# Minibinder edits against a Paenibacillaceae DinB-like protein

The target was a DinB-like domain-containing protein from Paenibacillaceae.

Target sequence: MDDFNKYLSTTRENLLNEISFLNDDEFNRTFETSMWSIAQVCHHLLKTENLFRKAILFGIKQKILSKTERQPIEIVLDKSVKYQAPQISEPDSGPFQVSQIIQLLSESRIKLMDVLVKIEDKSIVEEIAVNHPRFGNLPLDQWIELLYLHEQRHTEQIKDLKALL

Starting binder: SEEELRREAARIFMAFLIRHPERLGYTEEESELMSDEEFLEREFRRVLRLARRELRRGGFEFPL

The two are predicted to dock like this:
Amino acid sequence: MDDFNKYLSTTRENLLNEISFLNDDEFNRTFETSMWSIAQVCHHLLKTENLFRKAILFGIKQKILSKTERQPIEIVLDKSVKYQAPQISEPDSGPFQVSQIIQLLSESRIKLMDVLVKIEDKSIVEEIAVNHPRFGNLPLDQWIELLYLHEQRHTEQIKDLKALL
Amino acid sequence: SEEELRREAARIFMAFLIRHPERLGYTEEESELMSDEEFLEREFRRVLRLARRELRRGGFEFPL
């Protein structure tokens, strides 16, 4: 659990460092109709964290034991592989304020940590799995890992968008 | 078995939650009025009942 907390904190700090000094015009700027703004990327991350919190809580409560086979979640870091965001995580169009999104991300992380503290035994995160639409039967430890890997991927996307400003 | 039914119902529940949340009775008003635990328990129980019904009819056709 301490390693998960470290990675979650590190990726969140990196995300916040990339957006904290943007003005709201830069934050909401769109470059193509098919591309998310930086604000929309952040909103997608917020919705994804909300979904992952529910999935982890569902796993803890239902305790559906499954095989502990790890899935190749590292492919989420490969920018050349496109995956369409599910509808529940599709961002709103905005506009958003930078301060608004930072506040919402903070509130979301508090709720996530409240769920993670309910994990009484570290071994259950390897023994309990919840089905993920992309990766199949995914152990709870990999749901946590995927959350910060996904945030890392989108932090790189934000850096790319900032270069277009 | 009941364990297998619960596993399949859990898979279906997650697919609906992610791809078709509107089919689970999820609304922003309801999410403001109830905890995540209450929502998950209620909606998974509903999915489990539907899965049992479809198994008794001799088939599984769950739209995704």

No binding was measured, and every structure and outcome here is a prediction.

Mutant 1. Taken on its own, A10V was predicted to disfavor binding. Ala10, in the binder's first helix, had rested against target Phe58, and with valine the binder could not be placed reliably. The branched side chain may have been too bulky there.

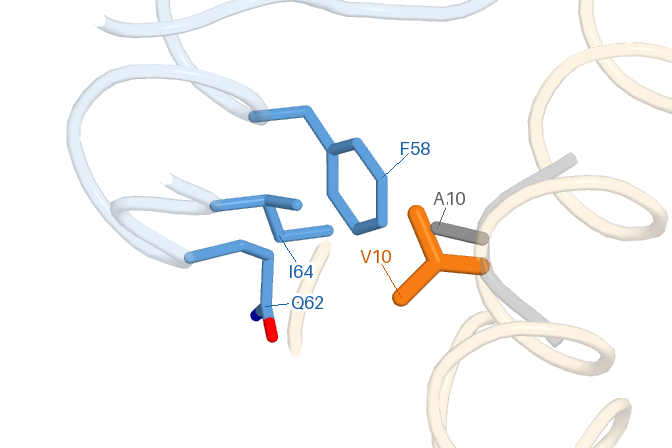
A10V near target Phe58, Gln62 and Ile64, with the old side chain gray, the new one orange and target residues blue. In every panel, a dashed line is a polar contact in that particular model; the discussion ignores those that don't recur across predictions.

Mutant 2. The predicted affinity of I18Y/P21K came out behind that of the starting design. Binder Ile18 had touched target Leu51, Pro86 and Pro133, while loop residue Pro21 lay against target Ile88. The mutant's placement was uncertain. Both edits brought polar groups to a nonpolar surface, and either could have been responsible.

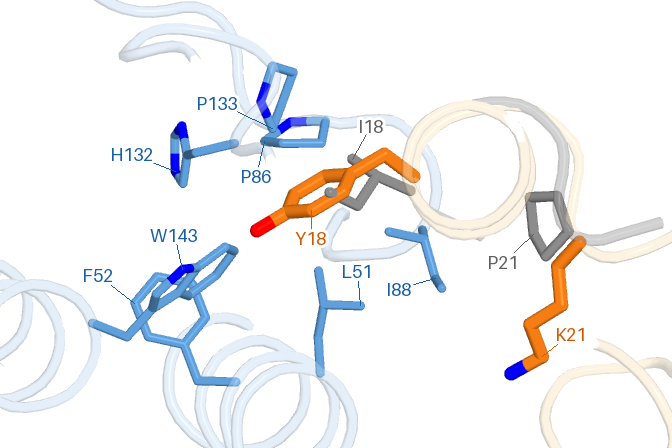
I18Y/P21K with target Leu51, Pro86, Ile88 and Pro133.

Mutant 3. With I18F, the modelled complex seemed more tightly bound, and this became the best design so far. Phe18 kept the isoleucine's contacts and also reached target Trp143, although binder Glu37 lost its salt bridge to target Lys61. The larger, wholly nonpolar ring probably filled this hydrophobic pocket better.

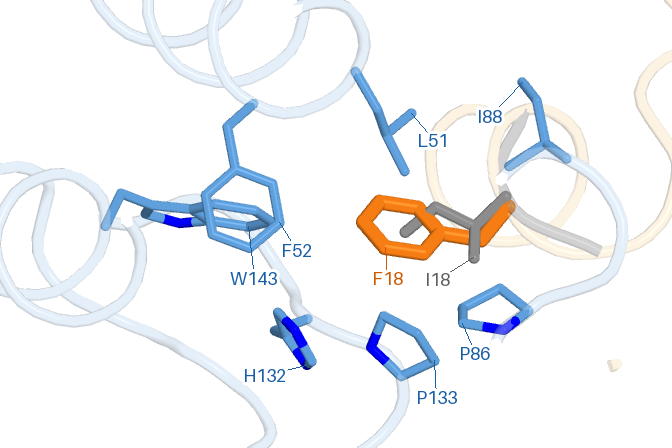
I18F among target Leu51, Pro86, Pro133 and Trp143.

Mutant 4. According to the prediction, M14F/E43M bound far better than the best design so far, and both edits were kept. In helix 1, Phe14 retained methionine's contacts with target Ala55, Phe58 and Val130 and traded Trp143 for Lys54. Binder Ala15 gained a backbone hydrogen bond to target Asn131, while binder Arg6, Arg7 and Arg11 lost contacts. Position 43, in helix 3, made no lasting contact, so the new ring was the likelier cause, though it was not tested alone.

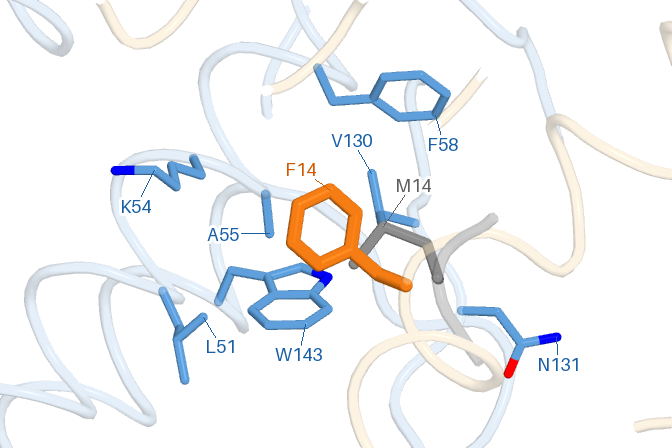
M14F beside target Lys54, Ala55, Phe58 and Val130.

Mutant 5. Taken together, F14P/F18I/F39L was predicted to disfavor binding strongly. Pro14 lost target Lys54 and Ala55, and Ile18 lost target Phe52 and Ile88, which Phe18 had by then reached. Leu39, in helix 3, still touched target Lys54, but binder Ser31 lost its hydrogen bonds to target Asn50 and Lys54. Removing the rings probably left gaps, and proline may also have distorted helix 1.

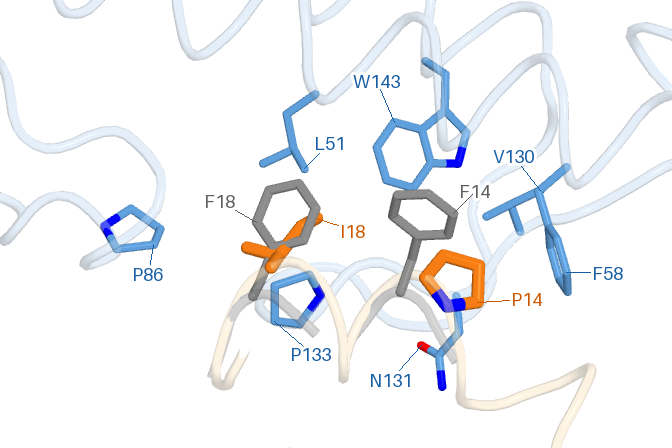
F18I and F14P with target Leu51, Phe58, Val130 and Pro133.

Mutant 6. The predicted affinity of I12L/V47F came out about even with the best design so far, which stayed in place. Binder position 12 only grazed target Asn131 with either side chain, and position 47, in helix 3, had no lasting contact. Binder Ala10 picked up target Ile64 to no evident benefit.

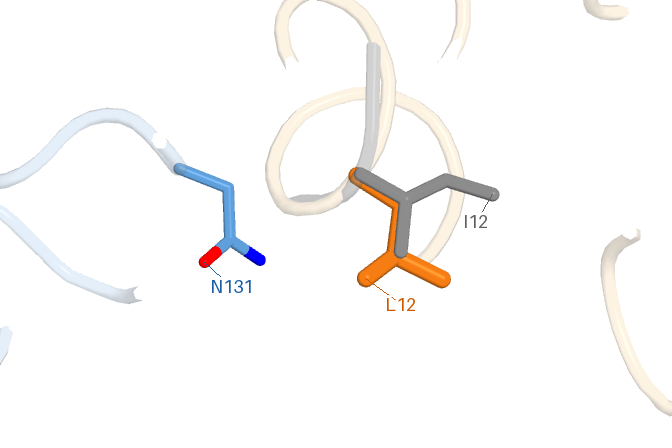
I12L next to target Asn131.

Mutant 7. With A51V/L55E/L64V, the modelled complex seemed more tightly bound, and all three edits were carried forward. Binder positions 51 and 55, in helix 3, made no persistent target contact, and the terminal Val64 merely brushed target Asn131. The contacts did not explain the gain.

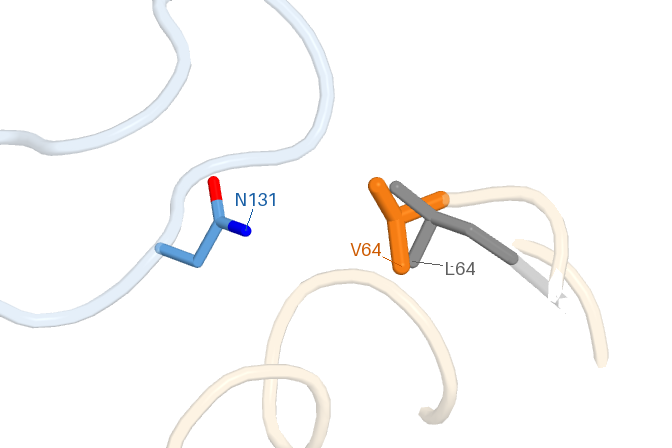
L64V near target Asn131.

Mutant 8. According to the prediction, F13L/V47F bound better than the best design so far and replaced it. Leu13, in helix 1, touched target Phe58 as phenylalanine had, and Phe47 still had no stable contact. Binder Arg11 gained target Ile64 and a backbone hydrogen bond to target Asn131, which binder Ile12 now also lay against, while Phe14 lost target Val130. The smaller leucine may have let the helix settle differently, but neither edit was isolated.

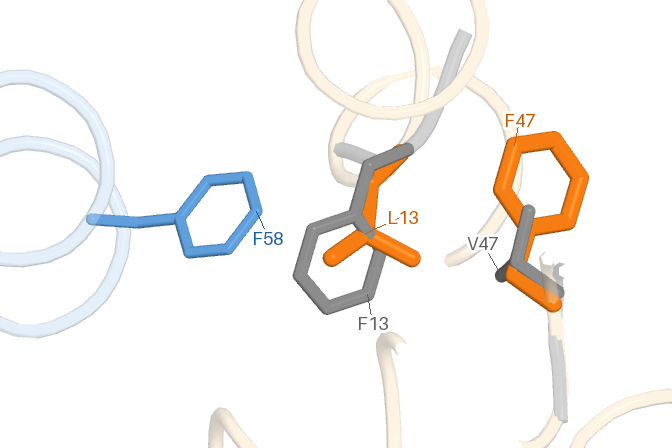
F13L/V47F with target Phe58.

Mutant 9. As a pair, L13M/F18D was predicted to disfavor binding strongly. Met13 kept target Phe58, but Asp18 lost target Leu51 and Phe52, and binder Ser31 lost its hydrogen bonds. Placing a carboxylate in a hydrophobic pocket was probably the main cost, since it must shed water there.

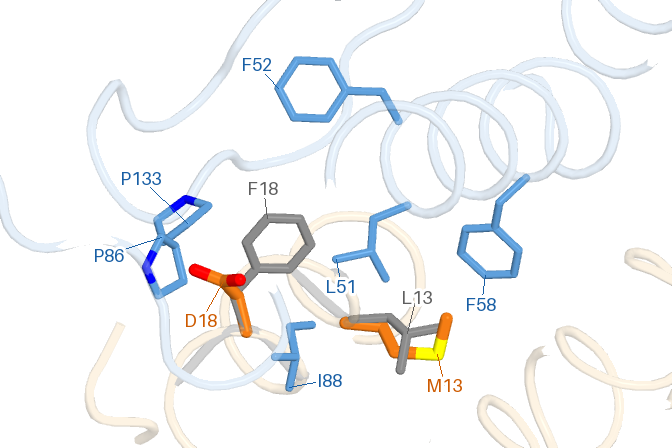
F18D and L13M with target Leu51, Phe52, Phe58 and Pro133.

Mutant 10. The predicted affinity of P21L/S31E came out behind the best design so far. Leu21 kept target Ile88 and added Gln87. Glu31, in helix 2, still hydrogen-bonded to target Asn50 and replaced a backbone hydrogen bond to target Lys54 with a salt bridge. These contacts did not account for the decline, though losing proline may have loosened the loop.

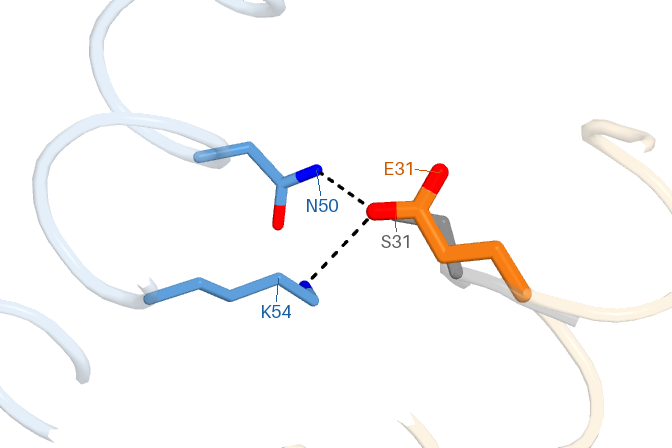
S31E beside target Asn50 and Lys54.

Mutant 11. With P63D, the modelled complex seemed about as tightly bound as before, and the edit was not kept. Neither residue at this spot in the binder's tail held on to the target. Elsewhere, binder Arg11 gained a hydrogen bond to target Asn131, and Glu37 lost its salt bridge to target Lys118.

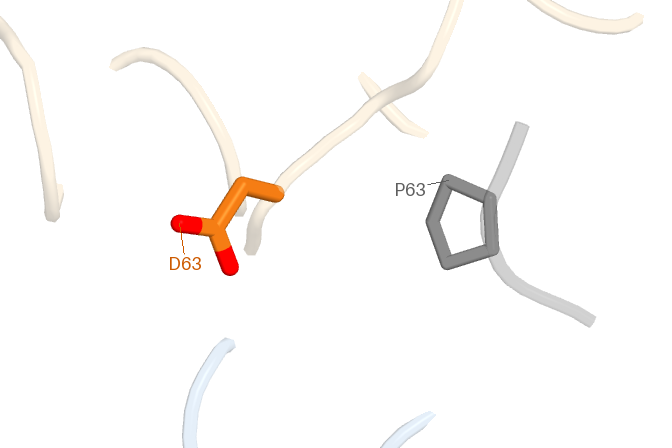
P63D with the old binder laid onto the new pose and no target residue close enough to draw.

Mutant 12. According to the prediction, A15G/L40I bound much like the best design so far, which was retained. Gly15 gave up alanine's packing against target Asn131 and Pro133 but preserved the backbone hydrogen bond, which needs no side chain. Ile40, in helix 3, met target Lys54, Leu57 and Phe58 just as leucine had.

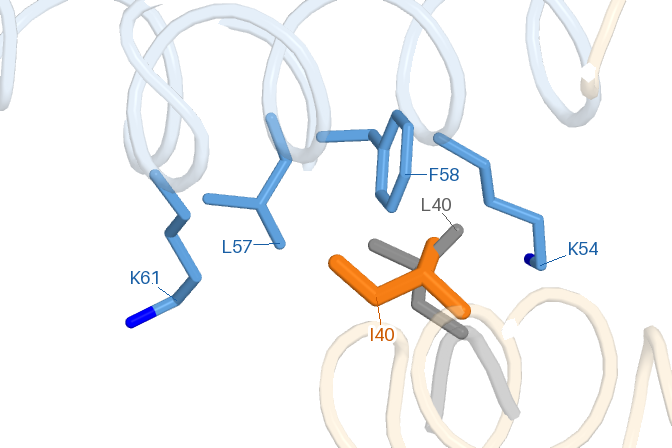
L40I against target Lys54, Leu57 and Phe58.

Mutant 13. On its own, F14E was predicted to disfavor binding strongly. Glu14 touched target Ala55 and Val130 but lost Lys54 and Phe58, and binder Ser31 again lost its hydrogen bonds. The glutamate formed no salt bridge with Lys54, which suggested that this site called for a nonpolar surface despite the nearby charge.

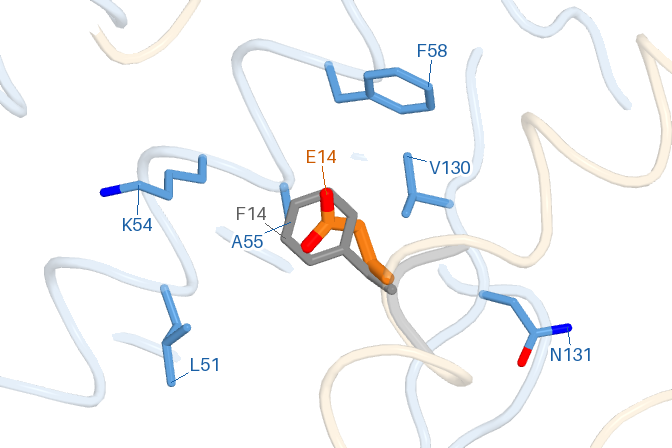
F14E among target Lys54, Ala55, Phe58 and Val130.

Mutant 14. The predicted affinity of L13W/L40V came out behind the best design so far. Trp13 still touched target Phe58, but binder Ala10 and Arg11 lost target Ile64, and the shorter Val40 no longer reached target Leu57. Tryptophan may have nudged helix 1 away, valine may have left a gap, or both.

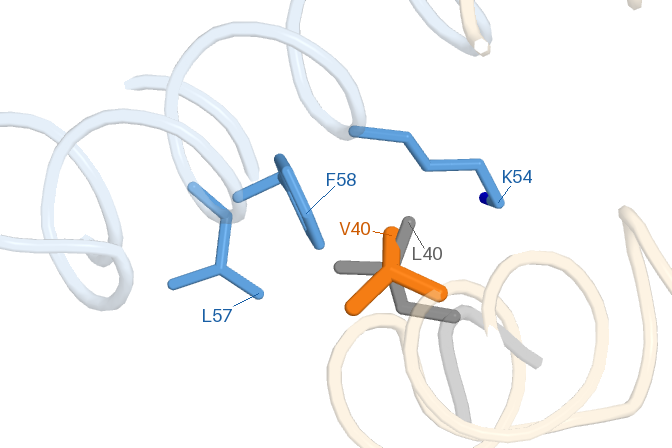
L40V with target Lys54, Leu57 and Phe58.

Mutant 15. With R11W/F18S, the modelled complex seemed more loosely bound. Trp11 added contacts with target Val130, Asn131 and Asn137, including a hydrogen bond to the last. Ser18 made a backbone hydrogen bond to target Ile88 but lost Leu51, Phe52 and Pro86, and binder Ala15 lost its bond to Asn131. The emptied pocket probably outweighed anything tryptophan offered.

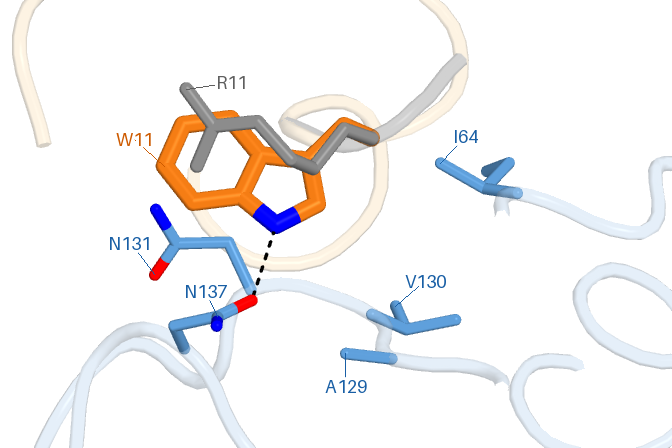
R11W near target Ile64, Val130, Asn131 and Asn137.

Mutant 16. According to the prediction, Y26A bound worse than the best design so far. Tyr26, in the loop after binder helix 1, had leaned on target Ile88, which alanine did not reach. Binder Ser31 also lost its backbone hydrogen bond to target Lys54. The ring probably covered Ile88 and may have steadied the neighboring helix.

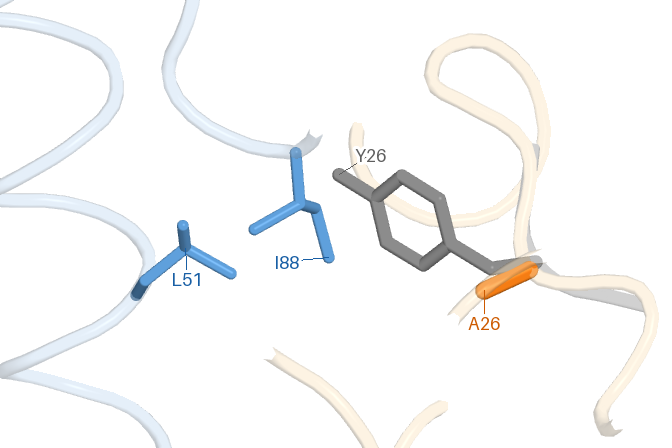
Y26A near target Leu51 and Ile88.

Mutant 17. Taken together, F14L/E28D/E37L was predicted to disfavor binding. Leu14 kept target Ala55 and Phe58 but traded Lys54 for Val130. Asp28, in helix 2, kept the salt bridge to target Lys47 with less packing and remained near the like-charged target Asp92. Leu37, in helix 3, exchanged the salt bridge to target Lys118 for contacts with Leu57 and Lys61. That bridge had also vanished in neutral mutants, so losing the ring was a more plausible cause.

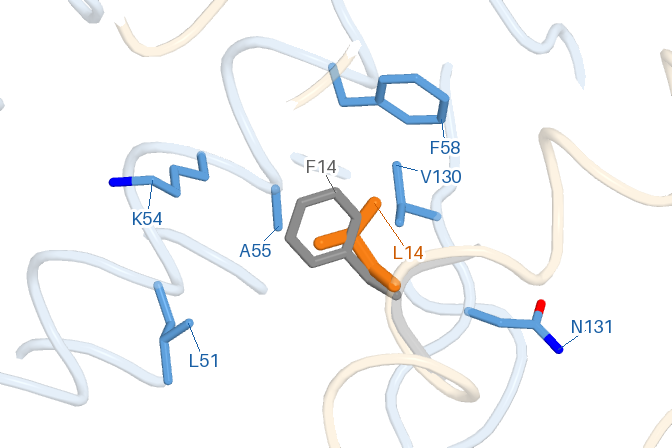
F14L with target Lys54, Ala55, Phe58 and Val130.

Mutant 18. The predicted affinity of L17V/D36K came out far behind the best design so far, and the binder had no reliable placement. Leu17, in helix 1, had touched target Ile88, and Asp36, in helix 3, had formed salt bridges with target Arg53 and Lys54. Reversing the charge probably turned attraction into repulsion, though the shorter valine may have contributed.

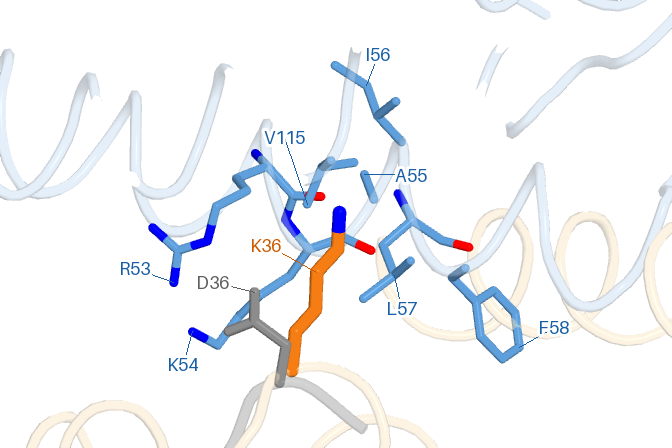
D36K laid onto the earlier design's pose, near target Arg53, Lys54 and Leu57.

Mutant 19. With I12Q/S31Y, the modelled complex seemed more loosely bound. Gln12 added a hydrogen bond to target Asn131, and Tyr31 spread over target Asn50, Leu51, Lys54 and Ile88, hydrogen-bonding to the backbone of Lys47 and Leu51. However, binder Phe18 lost target Phe52 and binder Pro21 lost Ile88. The tyrosine may have crowded out contacts worth more than its own.

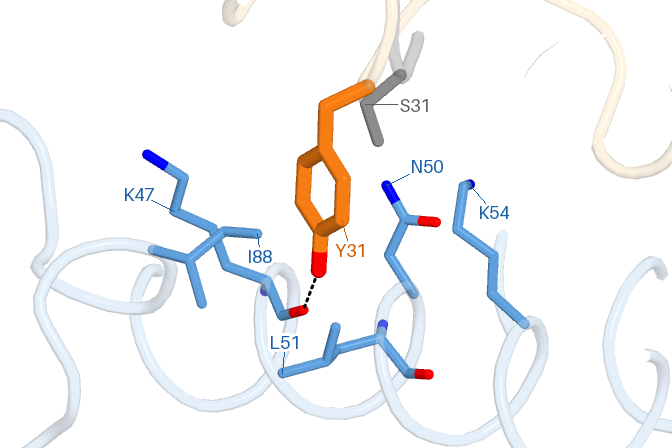
S31Y among target Lys47, Asn50, Leu51, Lys54 and Ile88.

The best design overall was mutant 8, which carried F13L/M14F/I18F/E43M/V47F/A51V/L55E/L64V. It had a confidently modelled interface and was predicted to bind far better than the start.

Final binder: SEEELRREAARILFAFLFRHPERLGYTEEESELMSDEEFLERMFRRFLRLVRREERRGGFEFPV

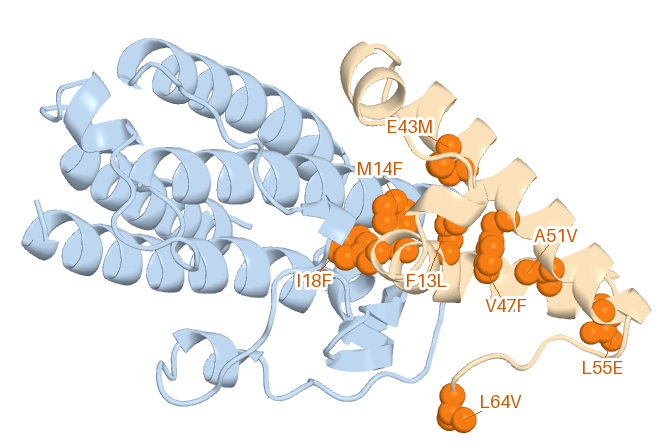
The final complex, with the target pale blue, the binder pale orange and side chains that differ from the start as orange spheres.

The predictions favored a nonpolar face on binder helix 1, led by Phe14 against target Lys54, Ala55 and Phe58, and Phe18 against target Leu51, Phe52, Pro86, Ile88 and Pro133. Around these, the preferred designs had a small Ala10 and a medium-sized Leu13 at target Phe58, Tyr26 at target Ile88, and leucine or isoleucine at binder position 40. Binder Arg11 and Ala15 made backbone hydrogen bonds to target Asn131.

On the polar side, the predictions favored an acidic binder Asp36 facing target Arg53 and Lys54, and a compact binder Ser31 bonded to target Asn50 and Lys54, although both preferences rested on combined edits. They argued against charged or smaller residues at binder positions 14 and 18, extra bulk at 10, a positive charge at 36, and large side chains that add contacts at their neighbors' expense.